The target was the biotin carboxyl carrier protein subunit of acetyl-CoA carboxylase from Peptoniphilaceae.

Target sequence: MILRAPLPGKILRLCFKSGEEVKKGDVLCILESMKMEISISAPIGGVLQWKVDEGAVVMRGEIITAVNPR

Starting antibody Fv, with heavy (HC) and light (LC) chains each numbered sequentially: VH: QVQLVQSGAEVKKPGSSVKVSCKASGYTFEYYYISWVRQAPGQGLEYLGIILIELDIANYNEKFKGRVTITADKSTSTAYMELSSLRSEDTAVYYCARGYPGPIGTSLAFDVWGQGTMVTVSS VL: DVVMTQSPLSLPVTLGQPASISCRSSQSLVDSAGNTDLYWFQQRPGQSPRRLIYEASKRDSGVPDRFSGSGSGTDFTLKISRVEAEDVGVYYCMQDLELPYTFGQGTKLEIK

This is the structural model for those sequences.
């Protein structure tokens, strides 16, 4: 499953490393927009693969990560 | 073509609440934020708060914390501001304005404003 | 909160003459991307505010070139090279570097 930026922002923190398993509801990263910190949570459990680095500026709809079941 | 149209003037008693609407047209409503700004008669502009409509996340000026609620309805492209426990000093014109959200350095504020809604609080 | 201070608060000007409005912020408005998060708005009598200038110096579409913004850091100026009758109104600076957004007190421009 592909996760995309819900709005333009800056990646403040990646809470997991690529290759780690995550559960539904885990906070995967923190996105800053408008001085607000926005938590991006896992919609399903699976193995995480980052497509961005900490500090990246992302546009609306830009791919942030993939979460693949099992 | 981009337009914000607000609800009509209100006369309210102290202690009551008011809810002002702001209907957007001519653009993708959820891609822009809506902010609310007020202006007491003969006075300057005062920021109330903001809503990131895509995520339904609001942030409020702490001066109004606990009295102001900002919401949006994506299905009708309409934002709302509700101010409770009204006082005479809340008499003002209330404006909605849109902006484009982003991280520091990429956001742009208040390019389109509503026509304003006069709220009069009198006993 | 970032405090925005305008001067003068009242500005009577002779038609056709230049006008200059000052805005000072309590902290630098330069963001981490190097942009300056300073705006100027015009409010004509009985109207909603209208954005004139963004990023301290950039004119919005449809804004006459007699309006110019300048400044950096904490000190900013809006200039009108030749005041016209339609320029009567109140001018506000605003910052969006930090929440809450804050405005200057306004400068009322009048024709004397």
């Amino acid at each position: 499953m592909i996760l995309r930026a819900p709005l333009p922002g800056k990646i403040l923190r990646l809470c997991f490393k690529s290759g780690e398993e995550v559960k539904k509801g885990d906070v995967l990263c923190i996105l800053e927009s408008m001085k607000m910190e926005i938590s991006i949570s896992a919609p399903i459990g699976g193995v995480l693969q980052w497509k961005v680095d900490e500090g990246a500026v992302v546009m609306r709809g830009e791919i942030i990560t993939a979460v693949n079941p099992r | 073509q981009v337009q914000l149209v607000q609800s009509g003037a209100e006369v309210k008693k102290p202690g009551s609440s008011v809810k002002v609407s702001c209907k957007a047209s001519g653009y993708t409503f959820e891609y822009y934020y809506i902010s609310w700004v007020r202006q007491a008669p003969g006075q300057g502009l005062e920021y109330l708060g903001i809503i990131l409509i895509e995520l339904d996340i609001a942030n409020y000026n702490e001066k109004f914390k606990g009295r102001v609620t900002i919401t949006a309805d994506k299905s009708t492209s309409t934002a709302y501001m509700e101010l409770s426990s009204l006082r005479s000093e809340d008499t003002a014109v209330y404006y909605c304005a849109r902006g484009y959200p982003g991280p520091i350095g990429t956001s742009l504020a208040f390019d389109v404003w509503g026509q304003g809604t006069m709220v009069t609080v009198s006993s | 909160d970032v405090v925005m201070t305008q001067s003068p608060l009242s500005l009577p000007v002779t038609l056709g003459q230049p006008a200059s409005i000052s805005c000072r912020s309590s902290q630098s408005l330069v963001d981490s991307a190097g942009n300056t998060d300073l705006y100027w708005f015009q409010q004509r009598p009985g109207q909603s505010p209208r954005r004139l200038i963004y990023e301290a110096s950039k004119r919005d579409s449809g804004v006459p070139d007699r309006f110019s913004g300048s400044g950096s850091g904490t000190d900013f100026t809006l200039k009108i090279s030749r005041v016209e009758a339609e320029d009567v109104g109140v001018y506000y600076c605003m910052q969006d570097l930090e929440l809450p957004y804050t405005f200057g007190q306004g400068t009322k421009l009048e024709i004397k």

All structures and binding effects described here were computed, and none was measured.

## Trial 1

HC Y100D + HC S107D + LC A33M led to a predicted loss in complex formation. The replacements put two carboxylates in CDR-H3 and a longer nonpolar side chain in CDR-L1. Neither this variant nor the starting Fv could be placed reliably on the target, so contacts could not explain the loss.

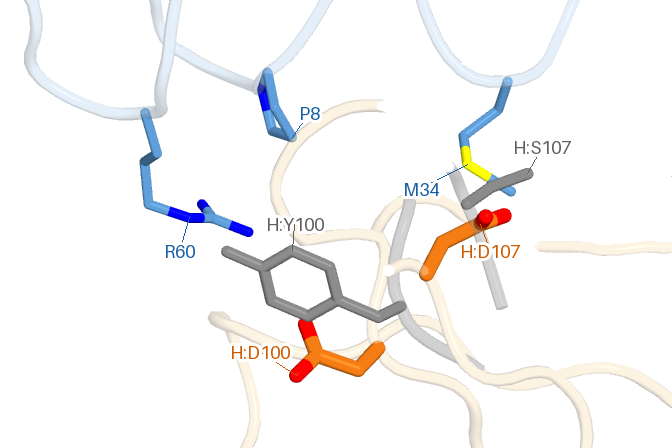
HC S107D and HC Y100D near target P8, M34 and R60, with old side chains gray, new ones orange and target residues blue. The close-ups each come from a single predicted structure, whose polar contacts are dashed; only those that persist from model to model count as bonds in the text.

## Trial 2

Modelling HC E54T + HC S107H + LC E98R suggested poorer binding. Acidic residues were removed from CDR-H2 and CDR-L3, the latter in a charge reversal, and CDR-H3 received an imidazole. The binding mode remained uncertain, and the starting Fv stayed the working design.

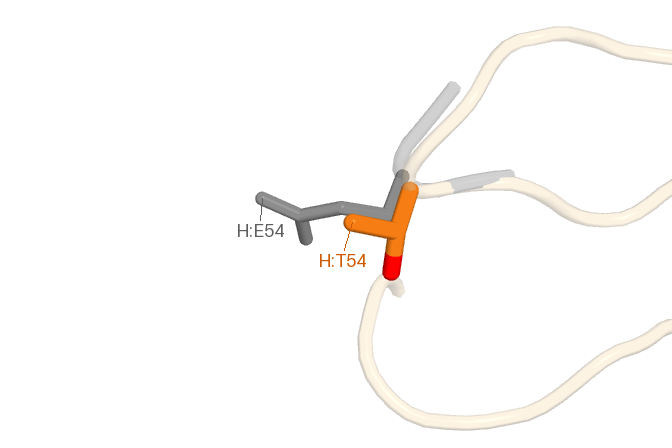
HC E54T, with the old binder overlaid on the new pose and no target residue near enough to draw.

## Trial 3

The HC Y33Q + HC I104V replacements were predicted to compromise affinity. A polar amide took the place of an aromatic ring in CDR-H1, and a branched CDR-H3 side chain was shortened. No dependable complex emerged, and both were dropped.

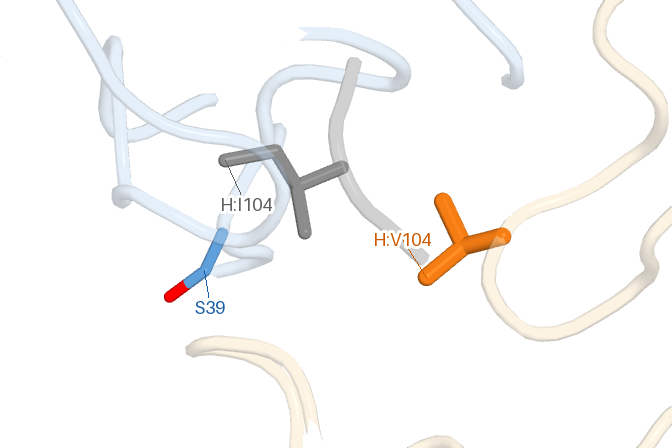
HC I104V near target S39, with the old binder overlaid on the new pose.

## Trial 4

For HC N59Q + HC Y100F, the computed consequence was a loss in binding. Lengthening a CDR-H2 amide and removing a CDR-H3 hydroxyl were conservative changes that left the orientation on the target unresolved. Neither was kept.

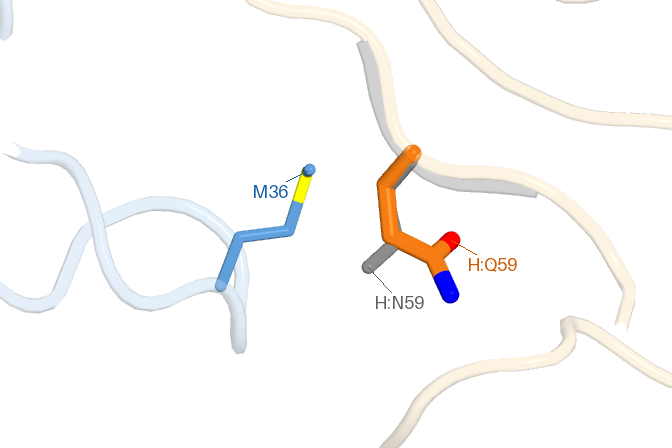
HC N59Q near target M36, with the old binder overlaid on the new pose.

## Trial 5

Evaluation of HC L52V + HC P101V + LC L99M pointed to weaker predicted binding. These exchanges in CDR-H2, CDR-H3 and CDR-L3 altered side-chain shape while preserving nonpolar character. They gave no trustworthy contacts to interpret and were discarded.

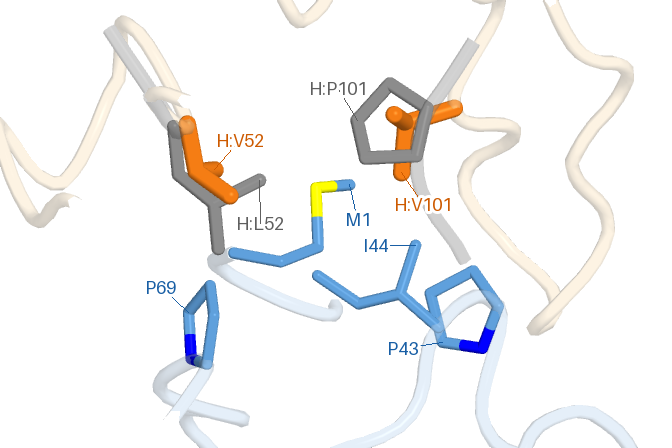
HC L52V and HC P101V near target M1, P43, I44 and P69, with the old binder overlaid on the new pose.

## Trial 6

HC Y31K + HC P101Y lowered the expected affinity. CDR-H1 traded a ring for a positive charge, and CDR-H3 traded a constraining proline for a bulky aromatic. The geometry of the complex was again uncertain, and the starting Fv remained the working design.

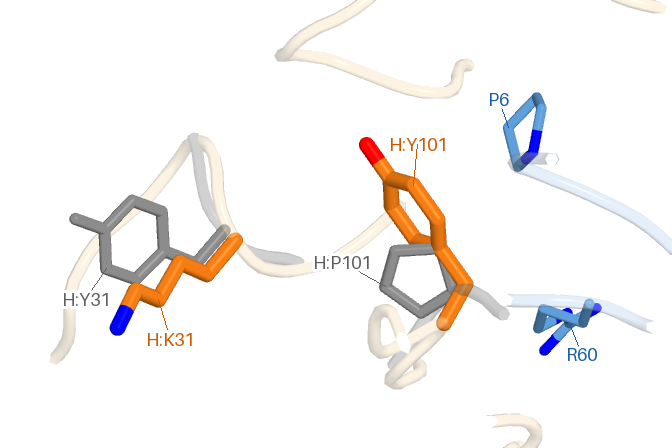
HC P101Y and HC Y31K near target P6 and R60, with the old binder overlaid on the new pose.

## Trial 7

HC Y33F + HC Y100D + HC S107D produced a predicted gain in complex formation and became the working design. A defined binding mode now appeared, with HC F33 against target L7, S33, M34 and M36, a largely nonpolar patch suited to a phenyl ring. HC D107 lay against target M34 and hydrogen-bonded to its backbone, whereas HC D100 only grazed that residue.

Both aspartates had been present in trial 1, which suggested that HC F33 mattered. That variant also carried LC A33M, however, so the comparison did not isolate it.

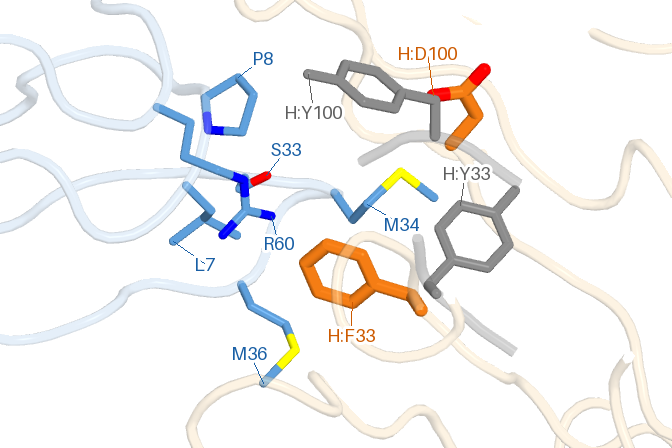
HC Y33F and HC Y100D with target L7, P8, S33, M34, M36 and R60.

## Trial 8

Modelling HC Y31W + HC P103S suggested better binding, and both were carried forward. In CDR-H1, HC Y31 had rested against target R60; HC W31 kept that contact and added a backbone hydrogen bond to it. A broad indole is generally a good partner for arginine. In CDR-H3, HC S103 retained the proline's marginal contact with target P8 and M59 and also brushed R60. The two contributions could not be separated.

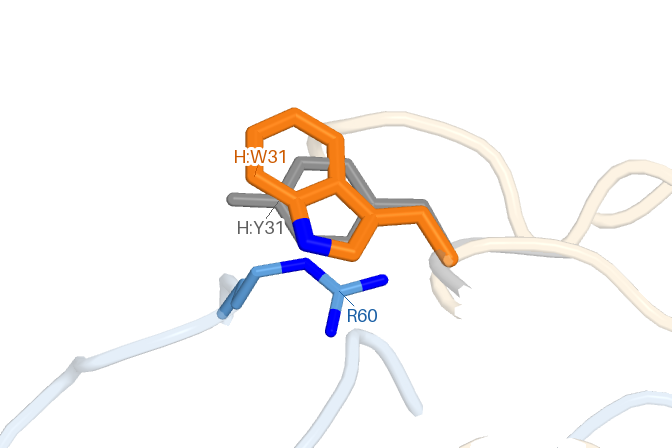
HC Y31W with target R60.

## Trial 9

The HC I104V + HC D107Q replacements severely compromised predicted affinity and were rejected. HC I104 had packed against target M59, and HC D107 had held target M34 through packing and a hydrogen bond to its backbone. The variant could no longer be positioned with confidence. The longer, neutral glutamine may have fitted that backbone site poorly, although the shorter valine could also have contributed.

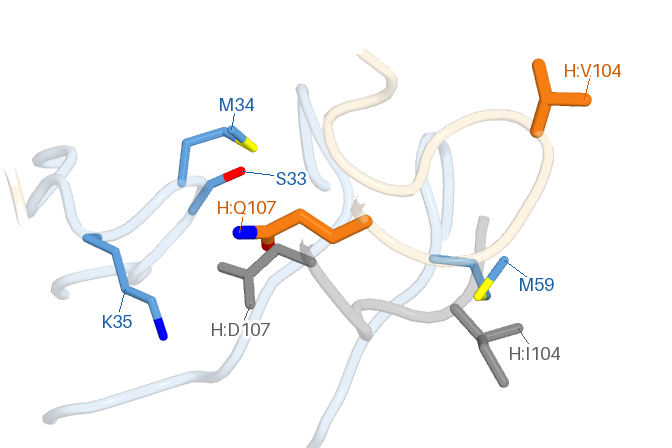
HC D107Q and HC I104V with target S33, M34, K35 and M59.

## Trial 10

The computed result of HC I104Y + HC L108Y was a loss in binding, leaving the working design unchanged. HC Y104 gave up the isoleucine's packing against target M59 and only skimmed P8 and V57. HC L108 had lightly touched target M34, whereas HC Y108 made no persistent contact. The larger CDR-H3 rings thus appeared to sacrifice packing for little return.

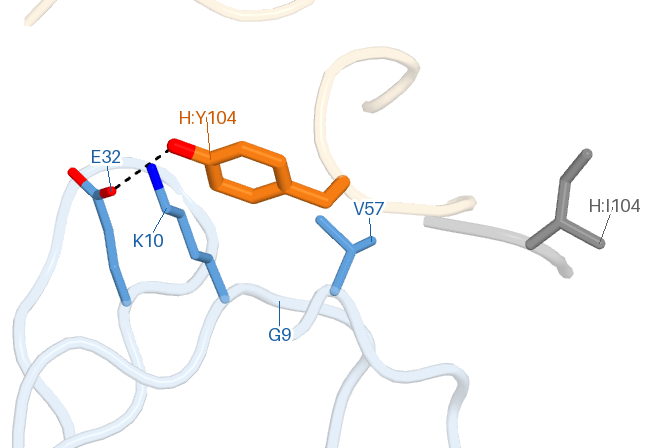
HC I104Y near target G9, K10, E32 and V57, with the old binder overlaid on the new pose.

## Trial 11

Calculations on HC L52A + HC I104Y suggested much better binding, and the pair entered the working design. In CDR-H2, HC L52 had packed against target L7, M36 and I38, while the small HC A52 scarcely reached L7 and M36. HC Y104 exchanged packing against target M59 for a faint contact with V57. Elsewhere, HC L55 settled onto target L7 and I38 and HC P101 onto target M34, although HC E54 lost its salt bridge with target R60.

Removing bulk at HC position 52 may have let neighbouring residues seat more closely on the nonpolar surface. The loss with HC I104Y in trial 10 was consistent with a role for the alanine, but HC L52A was never tested alone.

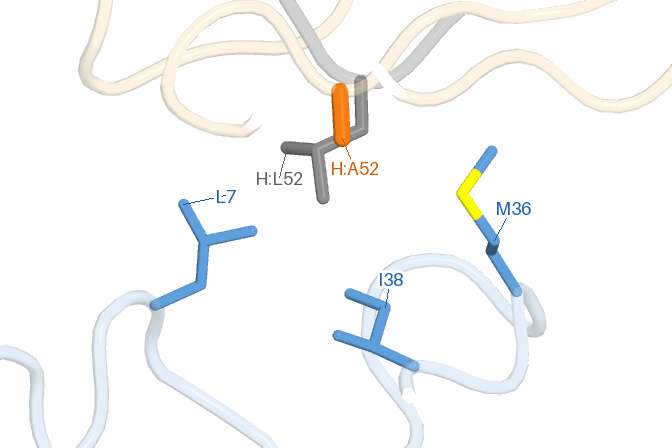
HC L52A with target L7, M36 and I38.

## Trial 12

HC F33Y + HC A58T + LC N35K sharply reduced predicted affinity and was not retained. HC Y33 kept the ring's packing partners and added hydrogen bonds to target S33 and its backbone. HC T58, like the alanine, hardly met target M36. In CDR-L1, LC N35 had made no stable contact, but LC K35 brought a positive charge close to target K35.

New packing arose between HC I57 and target I38, and between HC Y104 and target G9 and K10. However, hydrogen bonds were lost between HC D107 and target M34, LC S32 and target K10, and LC D96 and target K35. Charge repulsion and a shift to accommodate the hydroxyl were both plausible causes.

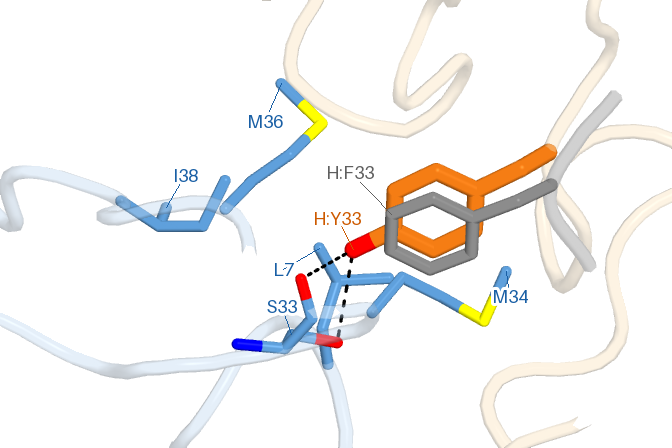
HC F33Y with target L7, S33, M34, M36 and I38.

## Trial 13

HC D100R + HC G102R + LC D37Y made essentially no difference to predicted complex formation and was not adopted. HC position 100 stayed at the fringe of target M34 despite the charge reversal. HC R102 packed along target P8, G9 and V57, where glycine had only brushed P8. LC Y37 replaced a salt bridge to target K35 with packing.

The backbone hydrogen bond to target K35 moved from LC D96 to LC L97. HC P101 lost its packing against target M34, and LC S32 its hydrogen bond to target K10. Gains and losses apparently offset each other.

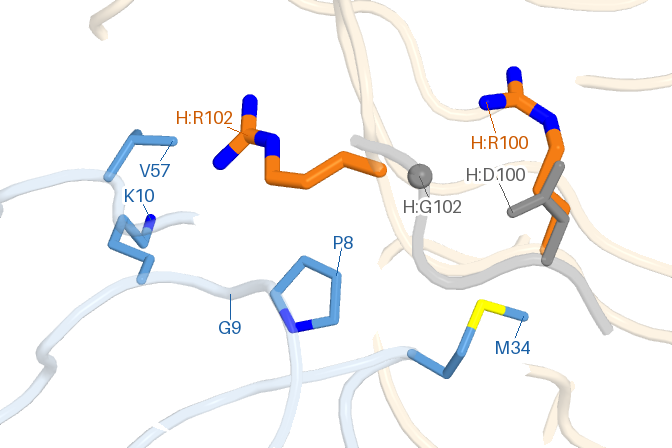
HC G102R and HC D100R with target P8, G9, K10, M34 and V57.

## Trial 14

Modelling HC L108Y + LC A33M suggested roughly unchanged binding, so the working design stood. HC Y108 touched target M34 as lightly as the leucine had. LC M33 reached target V57, whereas the alanine had no consistent partner, but this added nonpolar contact brought no evident net benefit.

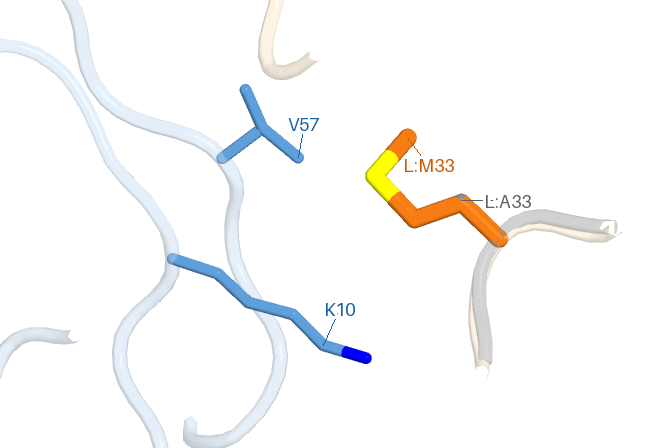
LC A33M with target K10 and V57.

## Trial 15

The HC F33Y + HC L108I + LC A33S replacements were predicted to weaken affinity greatly and were discarded. HC Y33 again hydrogen-bonded to target S33 and its backbone, but this time lost the packing against target M36. HC position 108 stayed marginal to target M34, LC position 33 still lacked a steady contact, and HC Y104 gained packing against target V57. Because the other replaced sites barely engaged the target, the tyrosine hydroxyl seemed the likeliest cause.

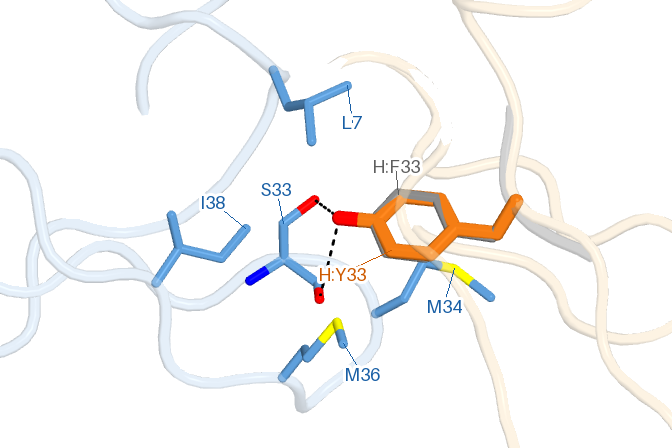
HC F33Y beside target L7, S33, M34, M36 and I38.

## Trial 16

HC F33Y + HC D107N caused a large predicted loss in complex formation and was rejected. HC Y33 preserved the ring contacts and formed the same hydrogen bonds to target S33. HC N107 kept the packing and backbone hydrogen bond at target M34 but, being neutral, lacked the salt bridge that HC D107 made to target K35 in the working design. LC D96 also lost its salt bridge to that lysine, while LC L97 gained a backbone hydrogen bond to it. Weaker charge pairing probably added to any cost of placing a hydroxyl in the nonpolar patch.

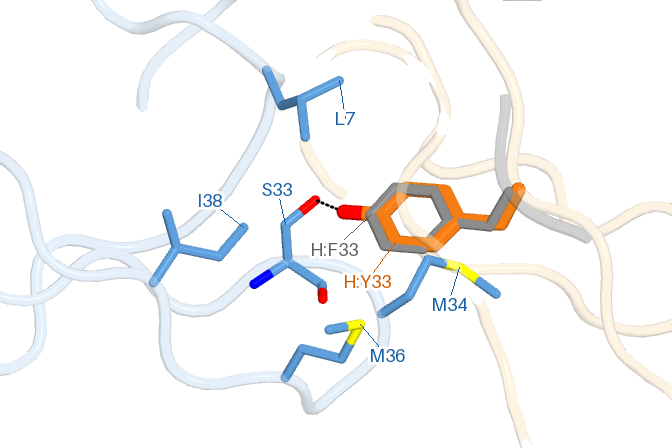
HC F33Y among target L7, S33, M34, M36 and I38.

## Final design and target preferences

The best design was that of trial 11, which carried HC Y31W + Y33F + L52A + Y100D + P103S + I104Y + S107D and an unchanged LC. Its predicted binding was far better than that of the starting Fv, and its interface was modelled with moderate confidence.

Final sequence: VH: QVQLVQSGAEVKKPGSSVKVSCKASGYTFEWYFISWVRQAPGQGLEYLGIIAIELDIANYNEKFKGRVTITADKSTSTAYMELSSLRSEDTAVYYCARGDPGSYGTDLAFDVWGQGTMVTVSS VL: DVVMTQSPLSLPVTLGQPASISCRSSQSLVDSAGNTDLYWFQQRPGQSPRRLIYEASKRDSGVPDRFSGSGSGTDFTLKISRVEAEDVGVYYCMQDLELPYTFGQGTKLEIK

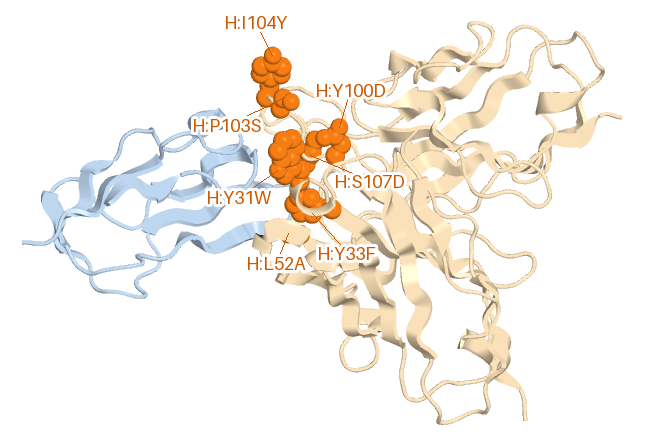
The final complex, with the target pale blue, the binder pale orange and side chains that differ from the start as orange spheres.

The predictions favored nonpolar coverage of target L7, M34, M36 and their neighbours, supplied by HC F33, I50, L55, I57 and P101 and by LC L99. Alanine at HC position 52, introduced with HC Y104, appeared to leave room for this packing. Around target K35 they favored acidic side chains, with salt bridges from HC D107, LC D37 and LC D96. HC D107 and LC Y101 hydrogen-bonded to the backbone of target M34, the large aromatic HC W31 engaged target R60, and the small polar LC S32 hydrogen-bonded to target K10.

The predictions disfavored a return to tyrosine at HC position 33, which accompanied a large loss each time despite its extra hydrogen bonds. They also disfavored variants with a neutral amide at HC position 107 or a lysine beside target K35, although all these replacements were made in combination with others. Overall, they favored preserving the hydrophobic fit and the acidic partners of target K35 over adding contacts near target V57.